The starting design was a 117-residue nanobody that sat against a helical surface of its target, a 3',5'-cyclic-nucleotide phosphodiesterase from Hyphomicrobiaceae (possibly a single domain of it).

Target sequence: MNSIQRSGMVVAFVSAMGLSALLSGAHAQANCVKYGNLALKQAREYEQRKCGPMDARWSTDLKAHISWCSSVGPTQWRGELKKRAEVLSKCAG

Starting nanobody: QVQLQESGGGLVQAGGSLRLSCKASGISVTRLLTTWYRQAPGKERELVALIADEGTRFTVDSVKGRFTISRDNVQNTVYLEMNNLKPEDTAVYYCNADDLRRLEEYWGQGTQVTVSS

Co-folded model of the target and the binder:
Amino acid sequence: MNSIQRSGMVVAFVSAMGLSALLSGAHAQANCVKYGNLALKQAREYEQRKCGPMDARWSTDLKAHISWCSSVGPTQWRGELKKRAEVLSKCAG
Amino acid sequence: QVQLQESGGGLVQAGGSLRLSCKASGISVTRLLTTWYRQAPGKERELVALIADEGTRFTVDSVKGRFTISRDNVQNTVYLEMNNLKPEDTAVYYCNADDLRRLEEYWGQGTQVTVSS
């Protein structure tokens, strides 16, 4: 009946496993701060070169990039950096 | 050619302080995202602090309040000021820089920091 109680039990179970996840989350957060700054600068270069329309991939919202990075794994956010780099390499301005 | 040269490492007693320097040549530090990493024996390299080209700073929670990253644009140098050092801060510290216009990455060779109890 109490959804807080069910969530509390799930959180407690996750908390027993979650010490390692919390440490991984802290490292993931630090990496995602760096990712976000790199993504932001790629977006600003894309805008400066007038490479095309500004969409979510090319957002200049730092927090949006950090949040997205935190929701995916390293393969995905490294891949996104590479995708932007490839587009930028073909965009002369 | 862009180069990064770290200095300022050494042996220090617990509770002591060190200031690491990362001097850039071949590019202005104002064009770089500069990151300090560290790697203790048997551990993965971990991000410690960064400073973005526009000056925004980030420091990981484990060293927040003890370590400060800063930049001197005249000396073309990024600093990591480390206070209240602990044995667990013992590591090789690496300067890393990303040239955000050319999308190029550079590494220094590292500087050893050893904190004795």

Every structure and binding outcome here was predicted by computation, with nothing measured. Residues are numbered sequentially along each chain, rather than by an antibody scheme.

The nanobody surrounded target K34, offering hydrogen bonds from T35, Y37 and N96, a salt bridge from D98, and packing from L33, L47 and L50. Its D53 and E54 paired with a second lysine, target K41. At the edges, binder F58 covered target A30 and V33, while binder L103 rested on target A85 and L88. Each candidate was built on and compared with the best design so far, called the reference.

## Candidate 1: L33F and E54W

Carrying L33F and E54W, the nanobody was predicted to bind far more weakly than the starting design. In CDR1, L33 had nestled against target K34, N37 and L38, while E54 in CDR2 had paired with target K41. No reliable pose emerged, so added bulk and lost charge were both plausible causes.

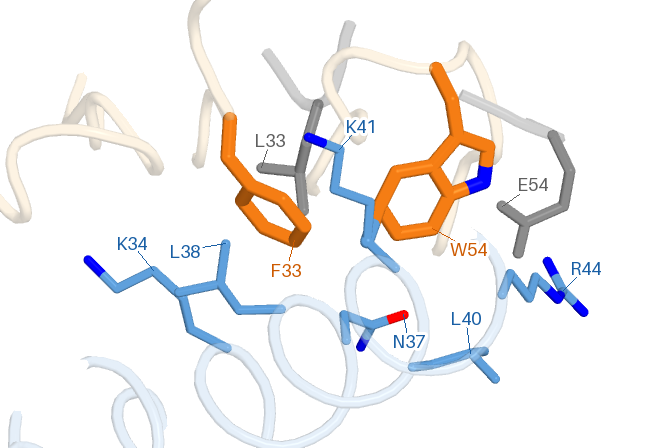
L33F and E54W near target K34, N37, L38 and K41, with old side chains gray, new ones orange and target residues blue. Here and below, any dashes link polar atoms that lie close in one sampled model; the text counts only contacts that most of the models share.

## Candidate 2: R102G

According to the structural model, R102G increased binding. This CDR3 arginine had made no lasting contact, and glycine only grazed target A85. Contacts explained little, though shedding a large, positive side chain may have suited the lysine-rich surface. R102G entered the reference.

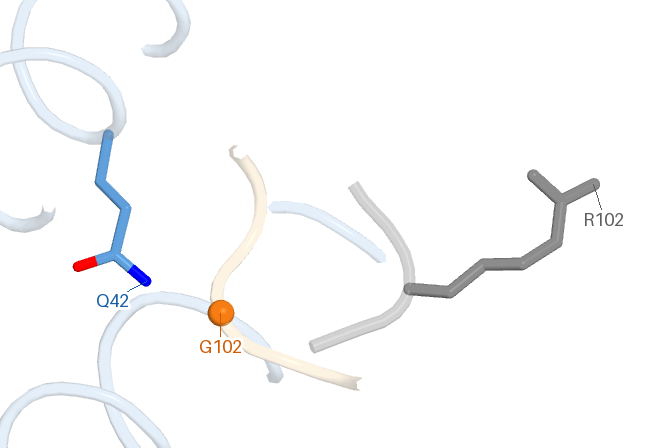
R102G near target Q42, with the old binder overlaid on the new pose.

## Candidate 3: A52R and L100E

With A52R and L100E, the modelled grip was far looser. Binder A52 in CDR2 had brushed target K41, and L100 in CDR3 had packed against that same lysine. The variant could not be placed with confidence, and the pair alone did not reveal which change was responsible.

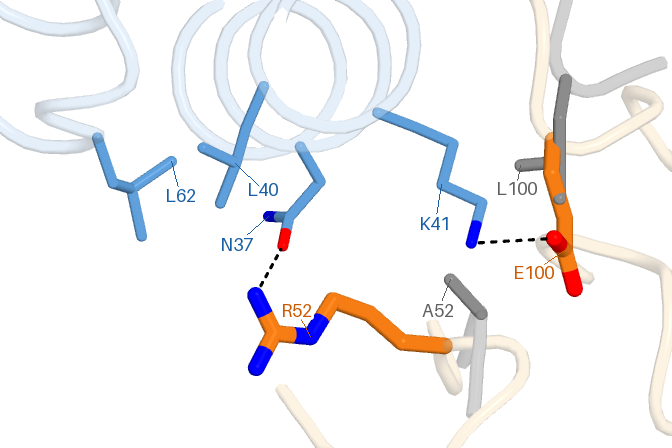
A52R and L100E near target N37, L40 and K41.

## Candidate 4: A52R and R101P

A52R with R101P gave what was expected to be a far poorer binder. R52 hydrogen-bonded to target N37 and packed against N37 and L40. In CDR3, proline reached target L88, but gave up R101's salt bridge to target E45, along with its proximity to the like-charged R49. Binder L47 also left target A30, and the new contacts apparently did not compensate.

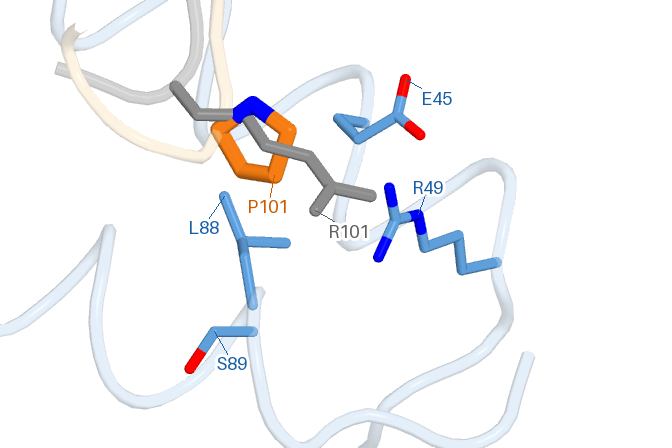
R101P near target E45, R49, L88 and S89.

## Candidate 5: R101K

For R101K, the computed consequence was a large loss in binding. Lysine kept the positive charge but held no stable contact, whereas arginine had paired with target E45. The shorter side chain may have surrendered that bridge with nothing in return.

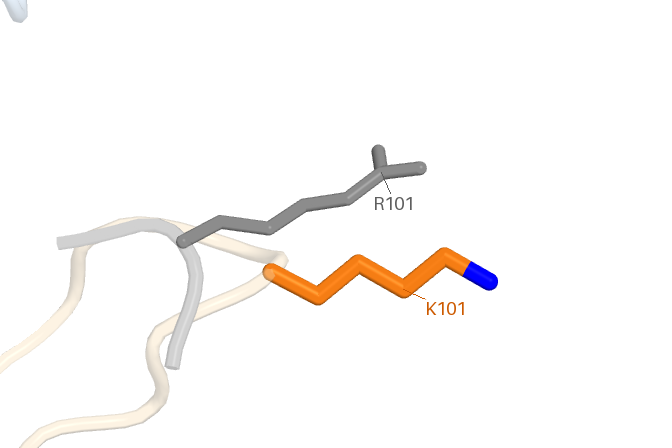
R101K with the old binder overlaid on the new pose and no target residue close enough to draw.

## Candidate 6: L33I and N96P

The prediction for L33I with N96P was sharply reduced binding. Isoleucine kept target N37 and L38 but traded K34 for K41, and proline in CDR3 removed N96's hydrogen bond to K34. Binder L47 also lost that lysine, although T35 gained packing there. Together, the changes probably loosened the cradle around K34.

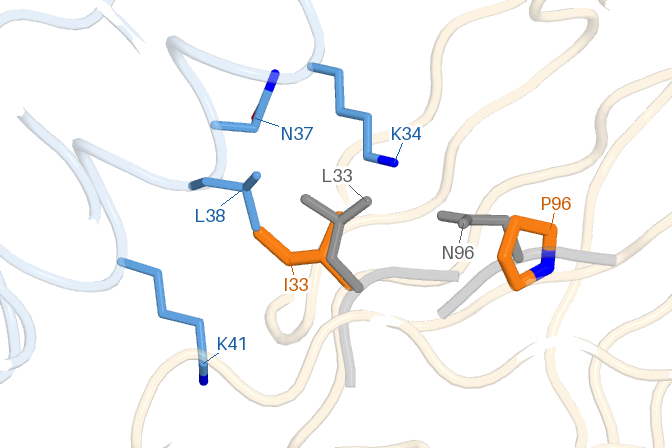
L33I and N96P near target K34, N37, L38 and K41.

## Candidate 7: A52R

Carrying A52R alone, the binder formed a far weaker predicted interaction. Where alanine had skimmed target K41, arginine packed against and hydrogen-bonded to N37, but brought its charge close to target R44. Repulsion or crowding may have outweighed the new bond, and this change could also account for candidates 3 and 4.

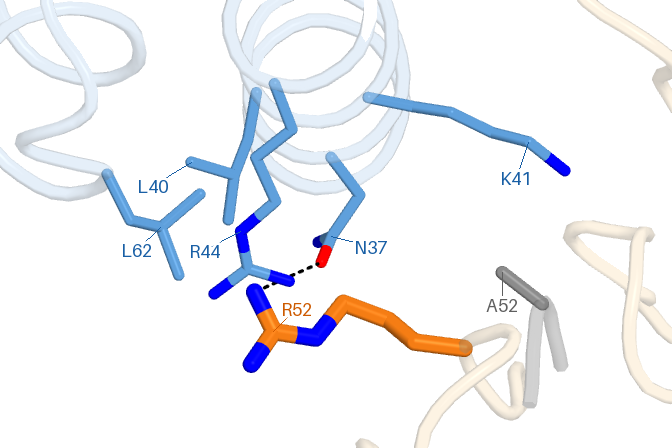
A52R near target N37, L40, K41 and R44.

## Candidate 8: F58S

In the model, F58S greatly decreased binding. The CDR2 phenylalanine had lain against target V33, and with serine no dependable pose was found. A small polar group probably could not replace the ring over this hydrophobic patch.

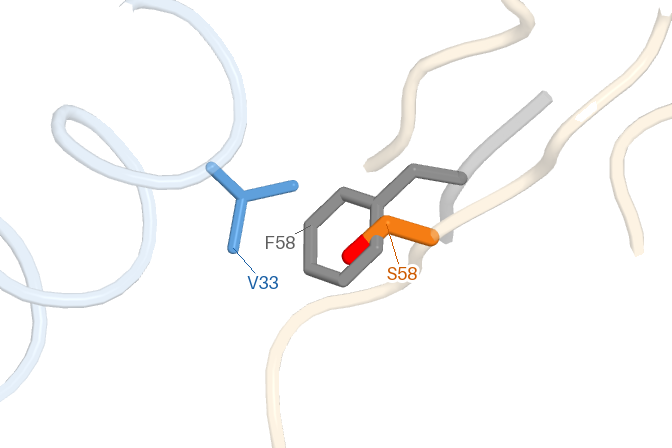
F58S beside target V33.

## Candidate 9: D53G and T56S

The predicted grip of the D53G and T56S variant was much looser than before. In CDR2, D53 had formed a salt bridge with target K41, while T56 only brushed target N37. The lost bridge seemed the likelier cause, but the new pose was uncertain and neither change was tested alone.

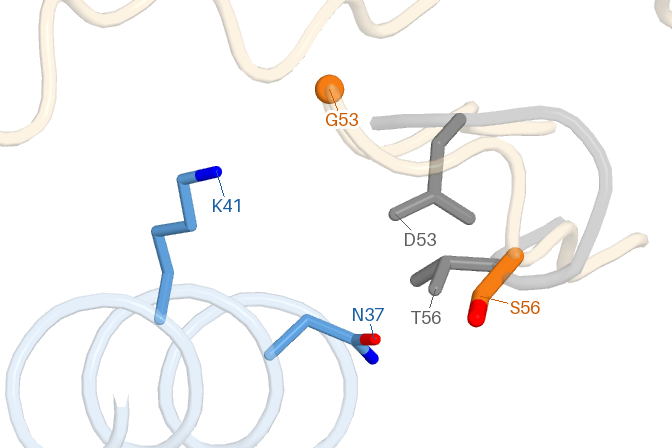
D53G and T56S near target N37 and K41.

## Candidate 10: E54D and L100E

E54D with L100E made a better predicted binder. E100 preserved leucine's packing against target K41 and added a salt bridge, a natural match for lysine's greasy stem and charged tip. Binder E54 had no persistent contact by this stage, and D54 just reached target R44. Elsewhere, binder D98 and E105 gained salt bridges to target R78. Better charge pairing may explain the gain, though neither change could be credited alone. Both joined R102G in the reference.

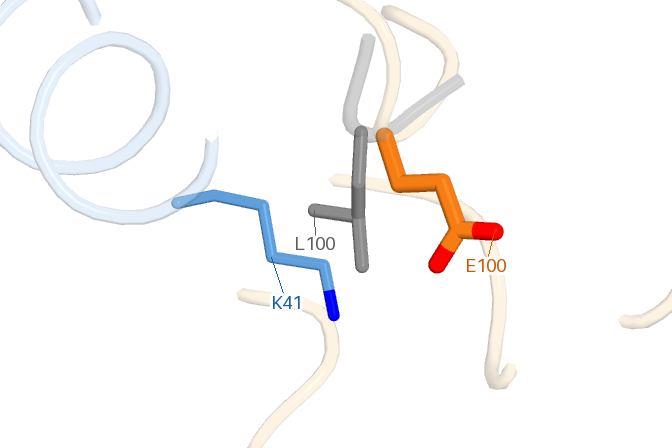
L100E beside target K41.

## Candidate 11: G102Y

G102Y brought a large loss in modelled binding. Glycine had lightly touched target Q42 and L81, whereas tyrosine found no regular partner, and binder R101 lost its backbone hydrogen bond to Q42. As with the original arginine, a large side chain here may have kept the loop from settling.

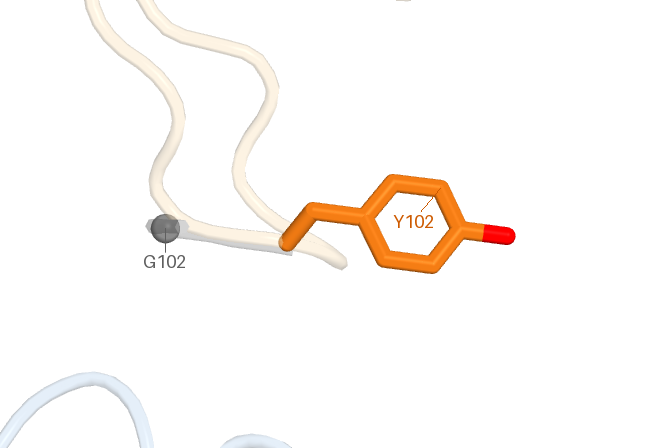
G102Y with the old binder overlaid on the new pose and no target residue within drawing range.

## Candidate 12: L33G and G102T

For L33G with G102T, the computed verdict was much weaker binding. One change removed the leucine lying against target K34 and L38, and the other put a branched residue where glycine had grazed target Q42 and L81. Either could have hurt, and there was no trustworthy pose to inspect.

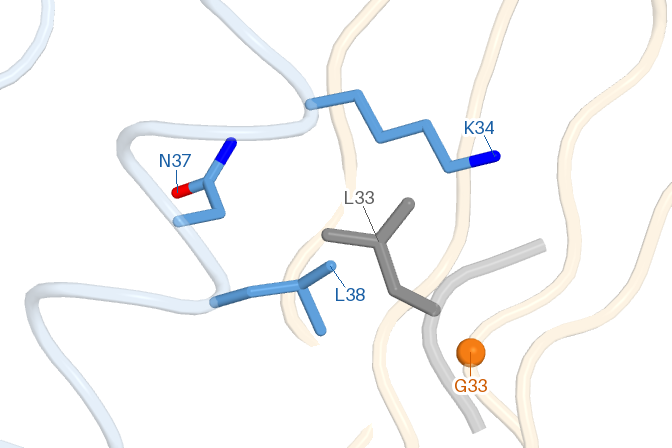
L33G near target K34, N37 and L38.

## Candidate 13: D54E and L103P

Carrying D54E and L103P, the binder was expected to interact far more weakly. D54 had only skimmed target R44, while L103 in CDR3 had rested on target A85. Proline may have removed that packing or distorted the loop, but with paired changes and an unresolved pose, the cause stayed open.

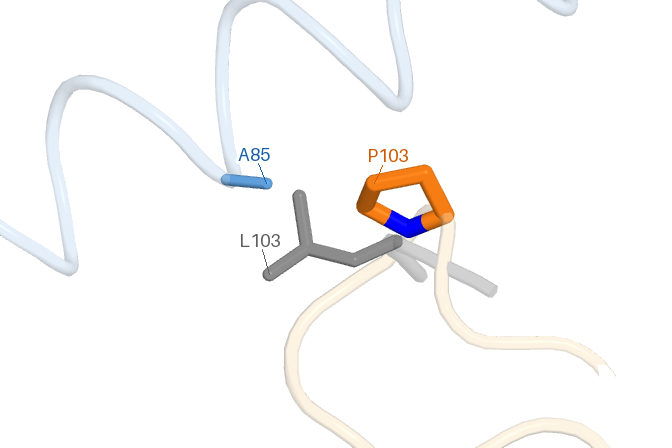
L103P beside target A85.

## Candidate 14: L33W and A52L

According to the model, L33W with A52L decreased binding substantially. Tryptophan kept target L38 but lost K34, while L52 turned a light touch on target N37 into packing. Binder D54 gained a salt bridge to target K41, yet L50, D53 and D98 each lost packing. The larger residues may have displaced their neighbours.

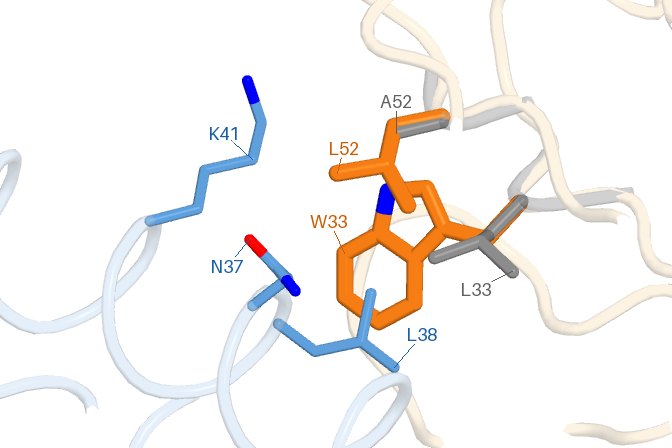
L33W and A52L near target N37, L38 and K41, with the old binder overlaid on the new pose.

## Candidate 15: R101P

The R101P variant's predicted grip was tighter than before. In this reference, R101 no longer bridged to target E45 and offered only a backbone hydrogen bond to Q42. Proline kept that bond and packed against target L38, K41 and Q42, perhaps also steadying the loop. Binder R31 and T35 gained hydrogen bonds to target K41 and K34, respectively, though some contacts went, including D98's bridge to target R78. Previously tried only alongside A52R in an earlier background, R101P now entered the reference.

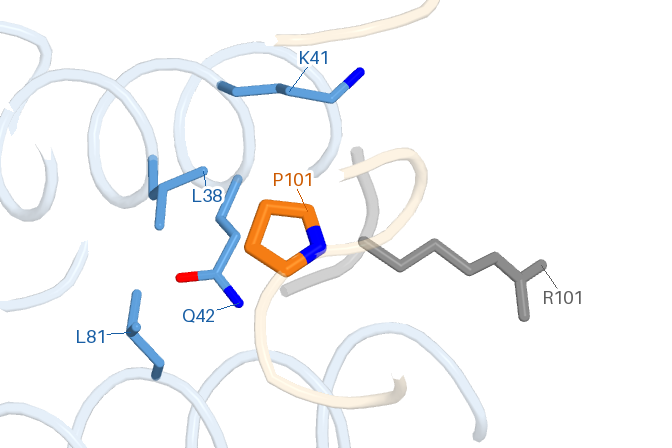
R101P near target L38, K41, Q42 and L81.

## Candidate 16: D54Y

D54Y produced a far poorer predicted binder. D54 had by now gained packing and a salt bridge with target R44. Tyrosine instead lay against target K82 in a shifted pose, and binder A52 and D99 lost their contacts with target N37 and K41. The aspartate had probably helped hold the nanobody in register.

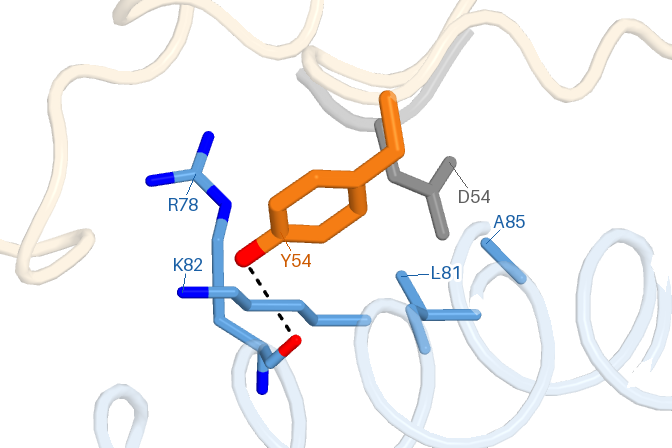
D54Y near target R78, L81, K82 and A85, with the old binder overlaid on the new pose.

## What this target wants

The best design was candidate 15, which carried E54D, L100E, R101P and R102G. It was predicted to bind far better than the start, with a confidently modelled interface.

Final nanobody: QVQLQESGGGLVQAGGSLRLSCKASGISVTRLLTTWYRQAPGKERELVALIADDGTRFTVDSVKGRFTISRDNVQNTVYLEMNNLKPEDTAVYYCNADDEPGLEEYWGQGTQVTVSS

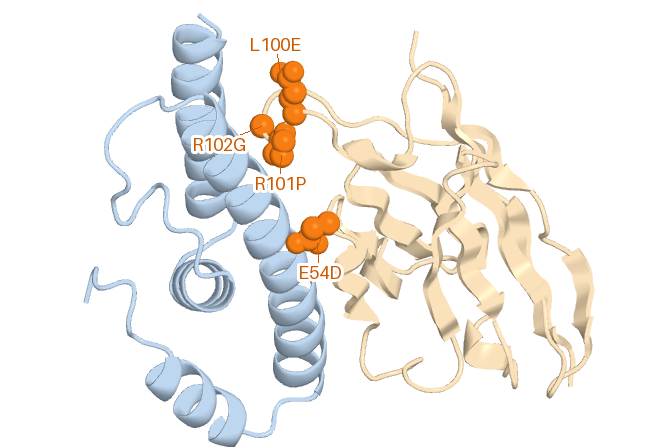
The final complex, with the target pale blue, the binder pale orange and side chains that differ from the start as orange spheres.

The predictions favored a binder built around the target's K34 and K41. K34 took polar partners at binder T35, Y37, N96 and D98, with leucines at 33, 47 and 50 packed alongside. Target K41 and nearby R44 paired with aspartates at binder 53 and 54. Glutamate at 100 arrived in a favorable pair, although its salt bridge did not persist in the final interface. Hydrophobic F58 and L103 covered the edges, and CDR3 did best with proline at 101 and glycine at 102.

The predictions argued most directly against arginine at binder position 52, tyrosine at 54, serine at 58, lysine at 101 and bulk at 102. Replacing L33, D53, N96 or L103 also looked risky, though that evidence came only from paired changes.